Interviewer: The target is a DUF1801 domain-containing protein from a Microbacteriaceae bacterium: MRKLERDEAELYFDLIPKSQAEVLLDLRARLVKLAKAEEDLIISYQLPTIRVEGKNFLAFAAWKDFYSIYLLSGRLGEFIADELTQGDLDKSTLRFAWNERVTDKTLKLLIKAKKEELAAKAR

The starting nanobody is: QVQLVESGGGLVQPGGSLRLSCAASRSISSNTSAGWYRQAPGKERESVASHNPPGKIIYADSVKGRFTISRDNAKNTVYLQMNSLKPEDTAVYYCTTYDFDEDSESWGQGTQVTVSS

Folding the sequences together gives this model.
Amino acid sequence: MRKLERDEAELYFDLIPKSQAEVLLDLRARLVKLAKAEEDLIISYQLPTIRVEGKNFLAFAAWKDFYSIYLLSGRLGEFIADELTQGDLDKSTLRFAWNERVTDKTLKLLIKAKKEELAAKAR
Amino acid sequence: QVQLVESGGGLVQPGGSLRLSCAASRSISSNTSAGWYRQAPGKERESVASHNPPGKIIYADSVKGRFTISRDNAKNTVYLQMNSLKPEDTAVYYCTTYDFDEDSESWGQGTQVTVSS
Repeated sequence: MRKLERDEAELYFDLIPKSQAEVLLDLRARLVKLAKAEEDLIISYQLPTIRVEGKNFLAFAAWKDFYSIYLLSGRLGEFIADELTQGDLDKSTLRFAWNERVTDKTLKLLIKAKKEELAAKAR
Repeated sequence: QVQLVESGGGLVQPGGSLRLSCAASRSISSNTSAGWYRQAPGKERESVASHNPPGKIIYADSVKGRFTISRDNAKNTVYLQMNSLKPEDTAVYYCTTYDFDEDSESWGQGTQVTVSS
């Protein structure tokens, strides 16, 4: 598999239903603002991926009946499970029905946990 | 880390077909991207076919309509069906996976495909 350039990242959203693309683009815009992520959207392993300080931070995907946020971590889900108030968590993958908008509170929880994980690895 | 073993390569005449298999050492989760790369002698490795966790498939332009990637999760196996083979398809073919839940990438050792008269 290979990473795709920014122009190819926009093709991902062209190939899913428009209503789903709107949900995920809203999610992306909110993540960029809240995490102070890089404004370039990239594709990593064929999924749209948010980067912070040059590192893959979170990814997300459209499924038929839900969308997923991937924490890109084998263990981070365990550390946040008791604090989550929405979504269906399986290991370090968080799933939402298409009509369940992820709240800024939840996004801030994910961002904080992810930043702490990356800071600990860099020490 | 998942171990990946490719098989099904070999020598075939132009216009022929081969089916490559990639056996994983354990279950491949639904949150896993899978793909095939190839590398011809003296050339850089290039993506051939891949799919993401929901199942979206991307093919290299040079193989569209001739190659088909598929996946059998019950057998922990990823396939590449290669039809209408051409001499320029000659390469070592590598299977790769990335598990988004575990943040883990794996590569096989490769299988040789030779298309020659």

Numbering sequentially along each chain, how does it sit?

Designer: CDR1 hydrogen-bonds to the target's Tyr45 and Tyr70. CDR2 lies against target Gln46, Leu47 and Trp63, while CDR3 covers target Tyr45 and Leu72 and reaches Lys91 through Thr93. All structures and binding outcomes here are predicted, not measured.

Interviewer: If I mutate the nanobody's Thr32 to Ser, Lys56 to Arg and Asp101 to Asn, does predicted binding go down?

Designer: Yes, it drops. Residue 32 has no steady contact either way, and Asn101 keeps aspartate's hydrogen bonds. Residue 56 shifts from target Leu15 to Ile16, while its CDR2 neighbours Asn52 and Pro53 leave target Leu47. That loosening may be the cost.

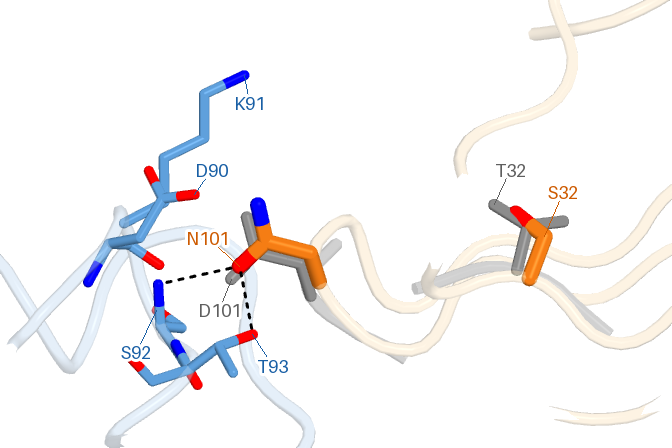
Asp101 to Asn and Thr32 to Ser, with old side chains gray, new ones orange and target Asp90 through Thr93 blue. The close-ups each come from a single predicted structure, whose polar contacts are dashed; a bond that most other predictions lack is treated as absent in the text.

Interviewer: Sort Thr32 to Ser, Ser33 to Thr and Asp101 to Asn: stronger, weaker or unchanged?

Designer: A stronger predicted binder, and now the working design. In CDR1, Thr33 keeps serine's hydrogen bond to the target's Tyr45 backbone and adds packing against that residue, plausibly through its extra methyl. Asn101 gains a backbone hydrogen bond with target Gly74. The credit can't be divided.

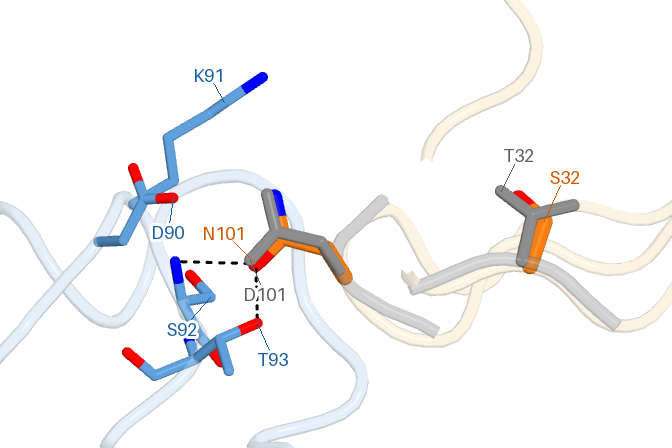
Asp101 to Asn and Thr32 to Ser, with target Asp90 through Thr93.

Interviewer: Will the target be bound less tightly after Lys56 to Arg and Ile58 to Tyr?

Designer: Yes, much less tightly in the prediction. Lys56 rests on target Leu15, whereas arginine only grazes that area. Tyr58 lies against target Gln46 as isoleucine does, but Ser50 loses its hydrogen bonds to that glutamine, suggesting that CDR2 seats poorly with this pair.

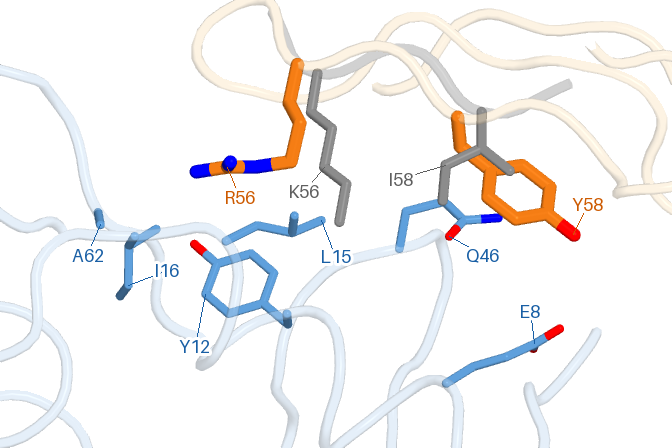
Lys56 to Arg and Ile58 to Tyr, with target Tyr12, Leu15, Ile16 and Gln46.

Interviewer: Tell me what Asn31 to Asp and Tyr98 to Val do to affinity.

Designer: They lower predicted affinity sharply, leaving no reliable pose. In the working design, Asn31 hydrogen-bonds to target Tyr70 and CDR3's Tyr98 lies against target Tyr45. Aspartate trades a hydrogen-bond donor for a charge, and valine removes an aromatic ring. Either could matter.

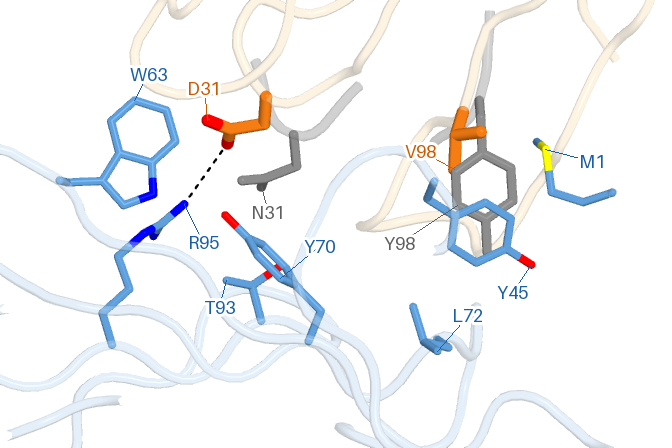
Asn31 to Asp and Tyr98 to Val, with target Tyr45, Trp63 and Tyr70.

Interviewer: Judge the mutant with Asn52 to Asp and Lys56 to Arg: does binding drop?

Designer: No, predicted binding climbs, and this becomes the working design. Asp52 loses a hydrogen bond to the target's Gln46 backbone but still touches Gln46 and Leu47. Residue 56 moves from target Leu15 to Tyr12 and makes its own backbone hydrogen bond to Gln46. Arginine features in two earlier losses, so its value seems to depend on its neighbours.

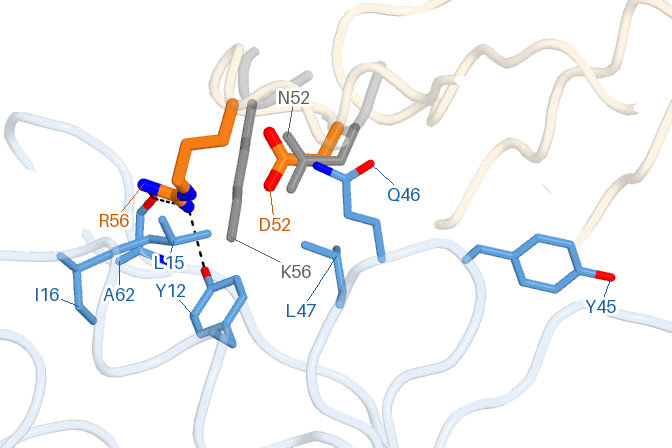
Asn52 to Asp and Lys56 to Arg, with target Tyr12, Gln46 and Leu47.

Interviewer: If I introduce Asp52 to Thr, Arg56 to Glu and Asn101 to Ser, does binding go down?

Designer: Yes, steeply in the prediction, and the placement becomes uncertain. The mutations alter the contact with target Leu47, reverse the charge beside target Tyr12 and shorten the side chain at target Ser92 and Thr93. Serine may not reach those partners, but it isn't tested alone.

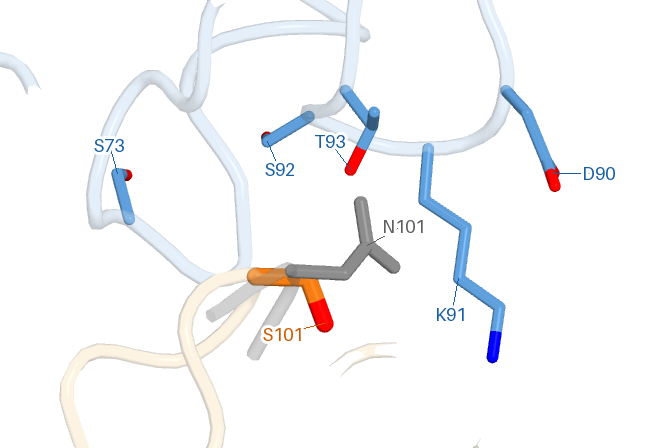
Asn101 to Ser, with target Lys91, Ser92 and Thr93.

Interviewer: Where would you sort Phe100 to Tyr with Asn101 to Val?

Designer: Among the much weaker predicted binders, without a dependable pose. Phe100 nestles among target Tyr45, Leu47, Ala59 and Tyr70, a largely hydrophobic patch where an added hydroxyl may not fit. Valine's side chain also cannot hydrogen-bond to target Ser92 and Thr93.

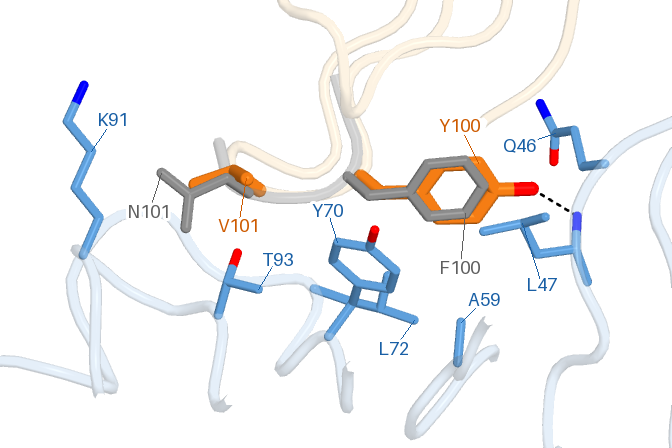
Phe100 to Tyr and Asn101 to Val, with target Leu47, Ala59, Tyr70 and Thr93.

Interviewer: Is the target held less tightly after Ser30 to Asp and Ser50 to Lys?

Designer: Yes, less tightly, as modelled. Residue 30 only brushes target Trp63 either way. Lys50 replaces serine's hydrogen bond to target Gln46 with simple packing. Thr33 gains contact with that glutamine, but Arg56 and Ile58 lose theirs, so the long lysine probably crowds the site.

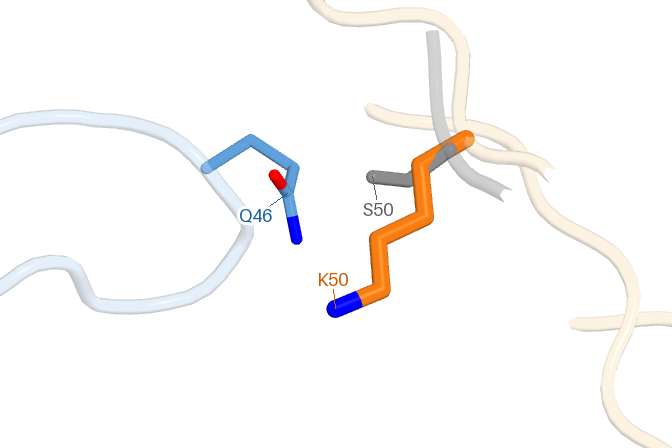
Ser50 to Lys, with target Gln46.

Interviewer: What do Ser30 to Phe, Ile58 to Ala and Glu102 to Arg do to affinity?

Designer: They leave predicted affinity about unchanged, so the working design stays. Phe30 now rests against target Trp63, but Ala58 scarcely reaches target Gln46. Arg102 turns a salt bridge with target Lys91 into neighbouring positive charges. Gains and losses may cancel.

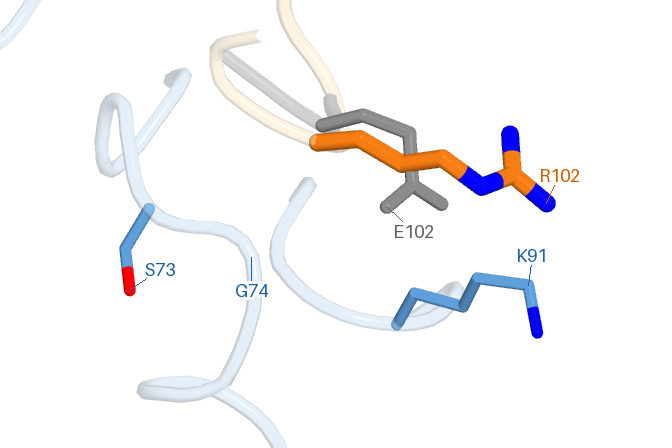
Glu102 to Arg, with target Ser73, Gly74 and Lys91.

Interviewer: Judge His51 to Ser with Tyr98 to Glu: does binding drop?

Designer: Yes, predicted binding drops heavily, and no trustworthy pose emerges. His51 hardly meets target Gln46, though it could support CDR2's shape. Glutamate puts a charge where a ring covers target Tyr45, which seems the likelier problem.

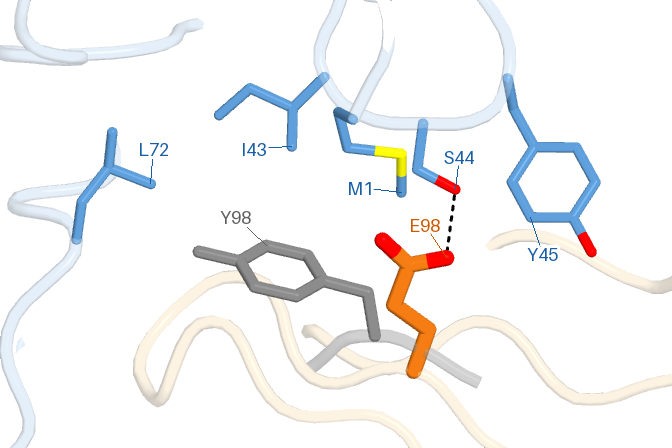
Tyr98 to Glu, with target Ser44, Tyr45 and Leu72.

Interviewer: And if I introduce Thr33 to Ser and Tyr98 to Phe, does it go down?

Designer: Yes, a long way in the prediction, with the pose in doubt. Both original residues touch target Tyr45, and the mutations remove just a methyl and a hydroxyl. The starting design docks with Ser33, so the hydroxyl may matter, but the contacts don't explain so large a loss.

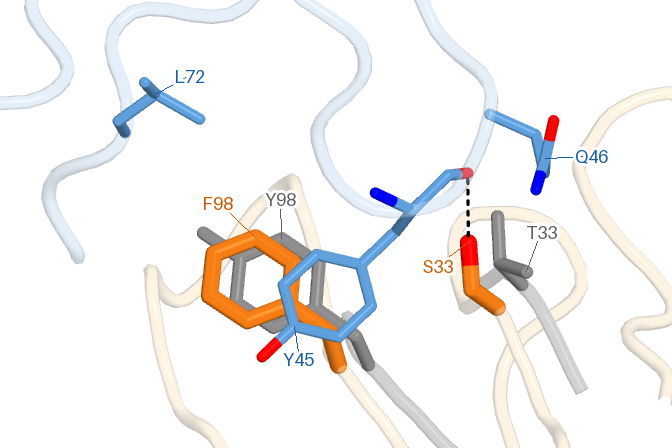
Tyr98 to Phe and Thr33 to Ser, with target Tyr45, Gln46 and Leu72.

Interviewer: Sort Arg56 to Tyr with Asn101 to Arg: stronger, weaker or unchanged?

Designer: Far weaker by prediction, with no settled placement. Tyrosine puts a rigid ring where flexible arginine meets target Tyr12. At 101, a long, positive side chain replaces a compact hydrogen bonder beside target Lys91, inviting both crowding and repulsion.

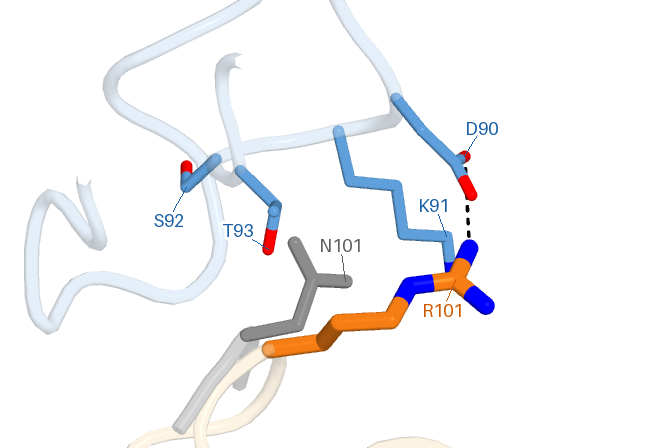
Asn101 to Arg, with target Asp90 through Thr93.

Interviewer: Will binding be less tight after Arg56 to Ile and Tyr98 to Val?

Designer: Yes, it is expected to be far less tight, and the pose is unreliable. Short, branched side chains replace those touching target Tyr12 and Tyr45, and may leave gaps at both.

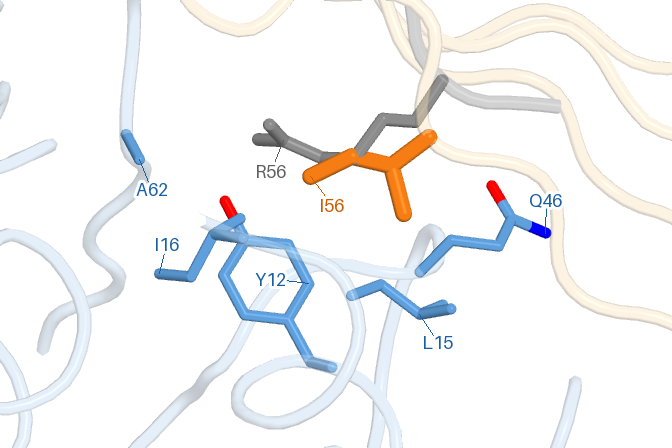
Arg56 to Ile, with target Tyr12, Leu15, Ile16 and Gln46.

Interviewer: Tell me what Thr33 to Ile, Asp52 to Tyr and Pro54 to Met do.

Designer: They greatly lower predicted affinity, and no convincing pose remains. Isoleucine lacks threonine's hydroxyl for bonding to the target's Tyr45 backbone. Tyrosine adds bulk at target Gln46 and Leu47, and methionine may loosen the proline turn against target Ala62 and Trp63.

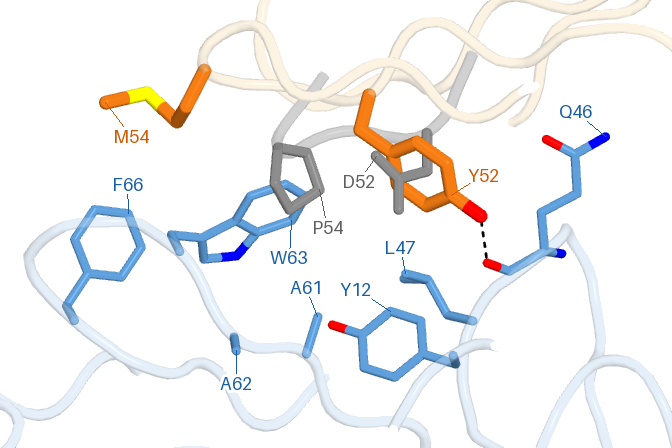
Asp52 to Tyr and Pro54 to Met, with target Gln46, Leu47, Ala62 and Trp63.

Interviewer: Judge Ile58 to Tyr with Asn101 to Asp: does binding drop?

Designer: No, it rises in the prediction, giving a new working design. Tyr58 still packs against target Gln46, and Asp101 keeps the hydrogen bonds to target Ser92 and Thr93. Asp52 and Arg56 actually lose contacts with Gln46, so the contacts don't explain the gain. Aspartate's charge may suit target Lys91, and Tyr58 may fare better now that Asp52 is present.

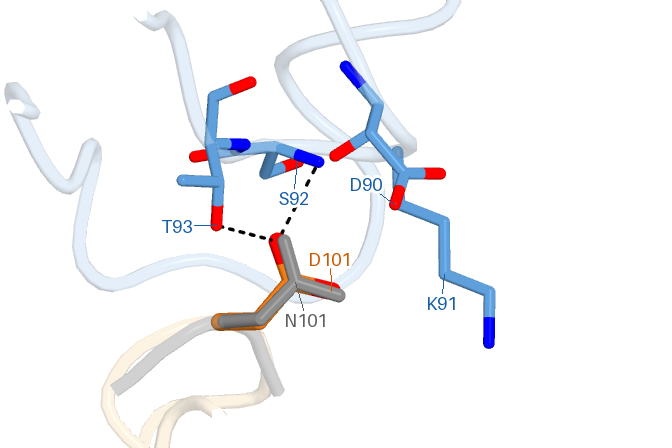
Asn101 to Asp, with target Asp90 through Thr93.

Interviewer: If I introduce Asn31 to Arg and Ser50 to Arg, does binding go down?

Designer: Yes, predicted binding falls sharply, with no credible pose. Two small residues that hydrogen-bond to target Tyr70 and Gln46 become long and charged, probably too bulky for those positions.

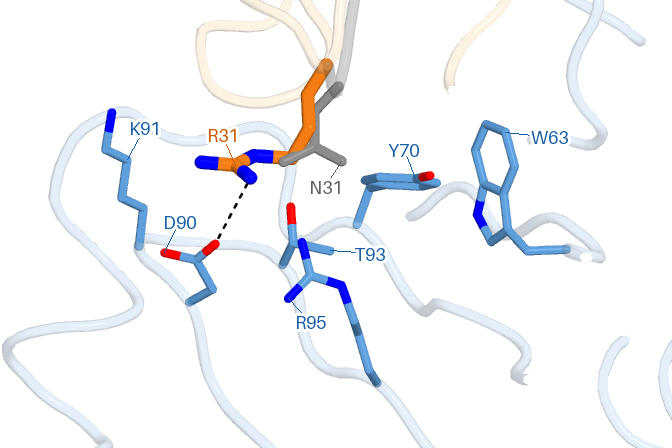
Asn31 to Arg, with target Trp63, Tyr70 and Arg95.

Interviewer: Which design is best overall?

Designer: The one carrying Thr32 to Ser, Ser33 to Thr, Asn52 to Asp, Lys56 to Arg and Ile58 to Tyr, with Asp101 restored. Its modelled interface is confident, and it is predicted to bind far better than the start: QVQLVESGGGLVQPGGSLRLSCAASRSISSNSTAGWYRQAPGKERESVASHDPPGRIYYADSVKGRFTISRDNAKNTVYLQMNSLKPEDTAVYYCTTYDFDEDSESWGQGTQVTVSS

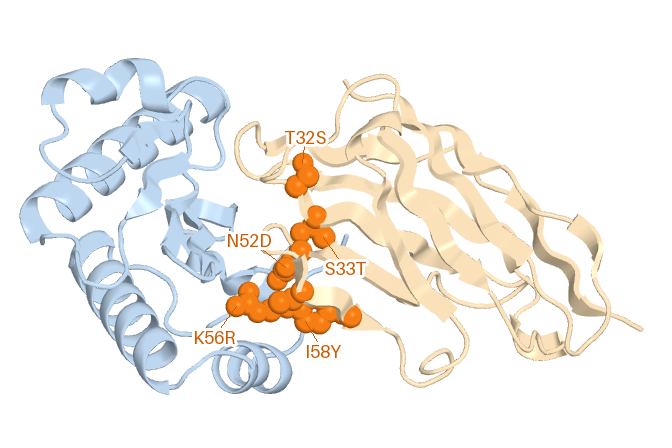
The whole final complex, with the target pale blue, the nanobody pale orange and side chains that differ from the start as orange spheres.

Interviewer: What does this target want from a binder?

Designer: The predictions favor aromatic cover around target Tyr45 and Leu47, from the nanobody's Tyr98 and Phe100, with Pro53 and Pro54 against target Trp63. They favor compact hydrogen bonders: Asn31 for target Tyr70, Thr33 for the Tyr45 backbone, Ser50 for Gln46, and Asp or Asn at 101 for Ser92 and Thr93. In CDR2, Asp52, Arg56 and Tyr58 do well together, with the arginine finally bonding to the target's Ala62 backbone.

They disfavor long, positive side chains at 31, 50 and 101, and every tested replacement of Tyr98. Since mutations always come in groups, these preferences are inferences from combinations.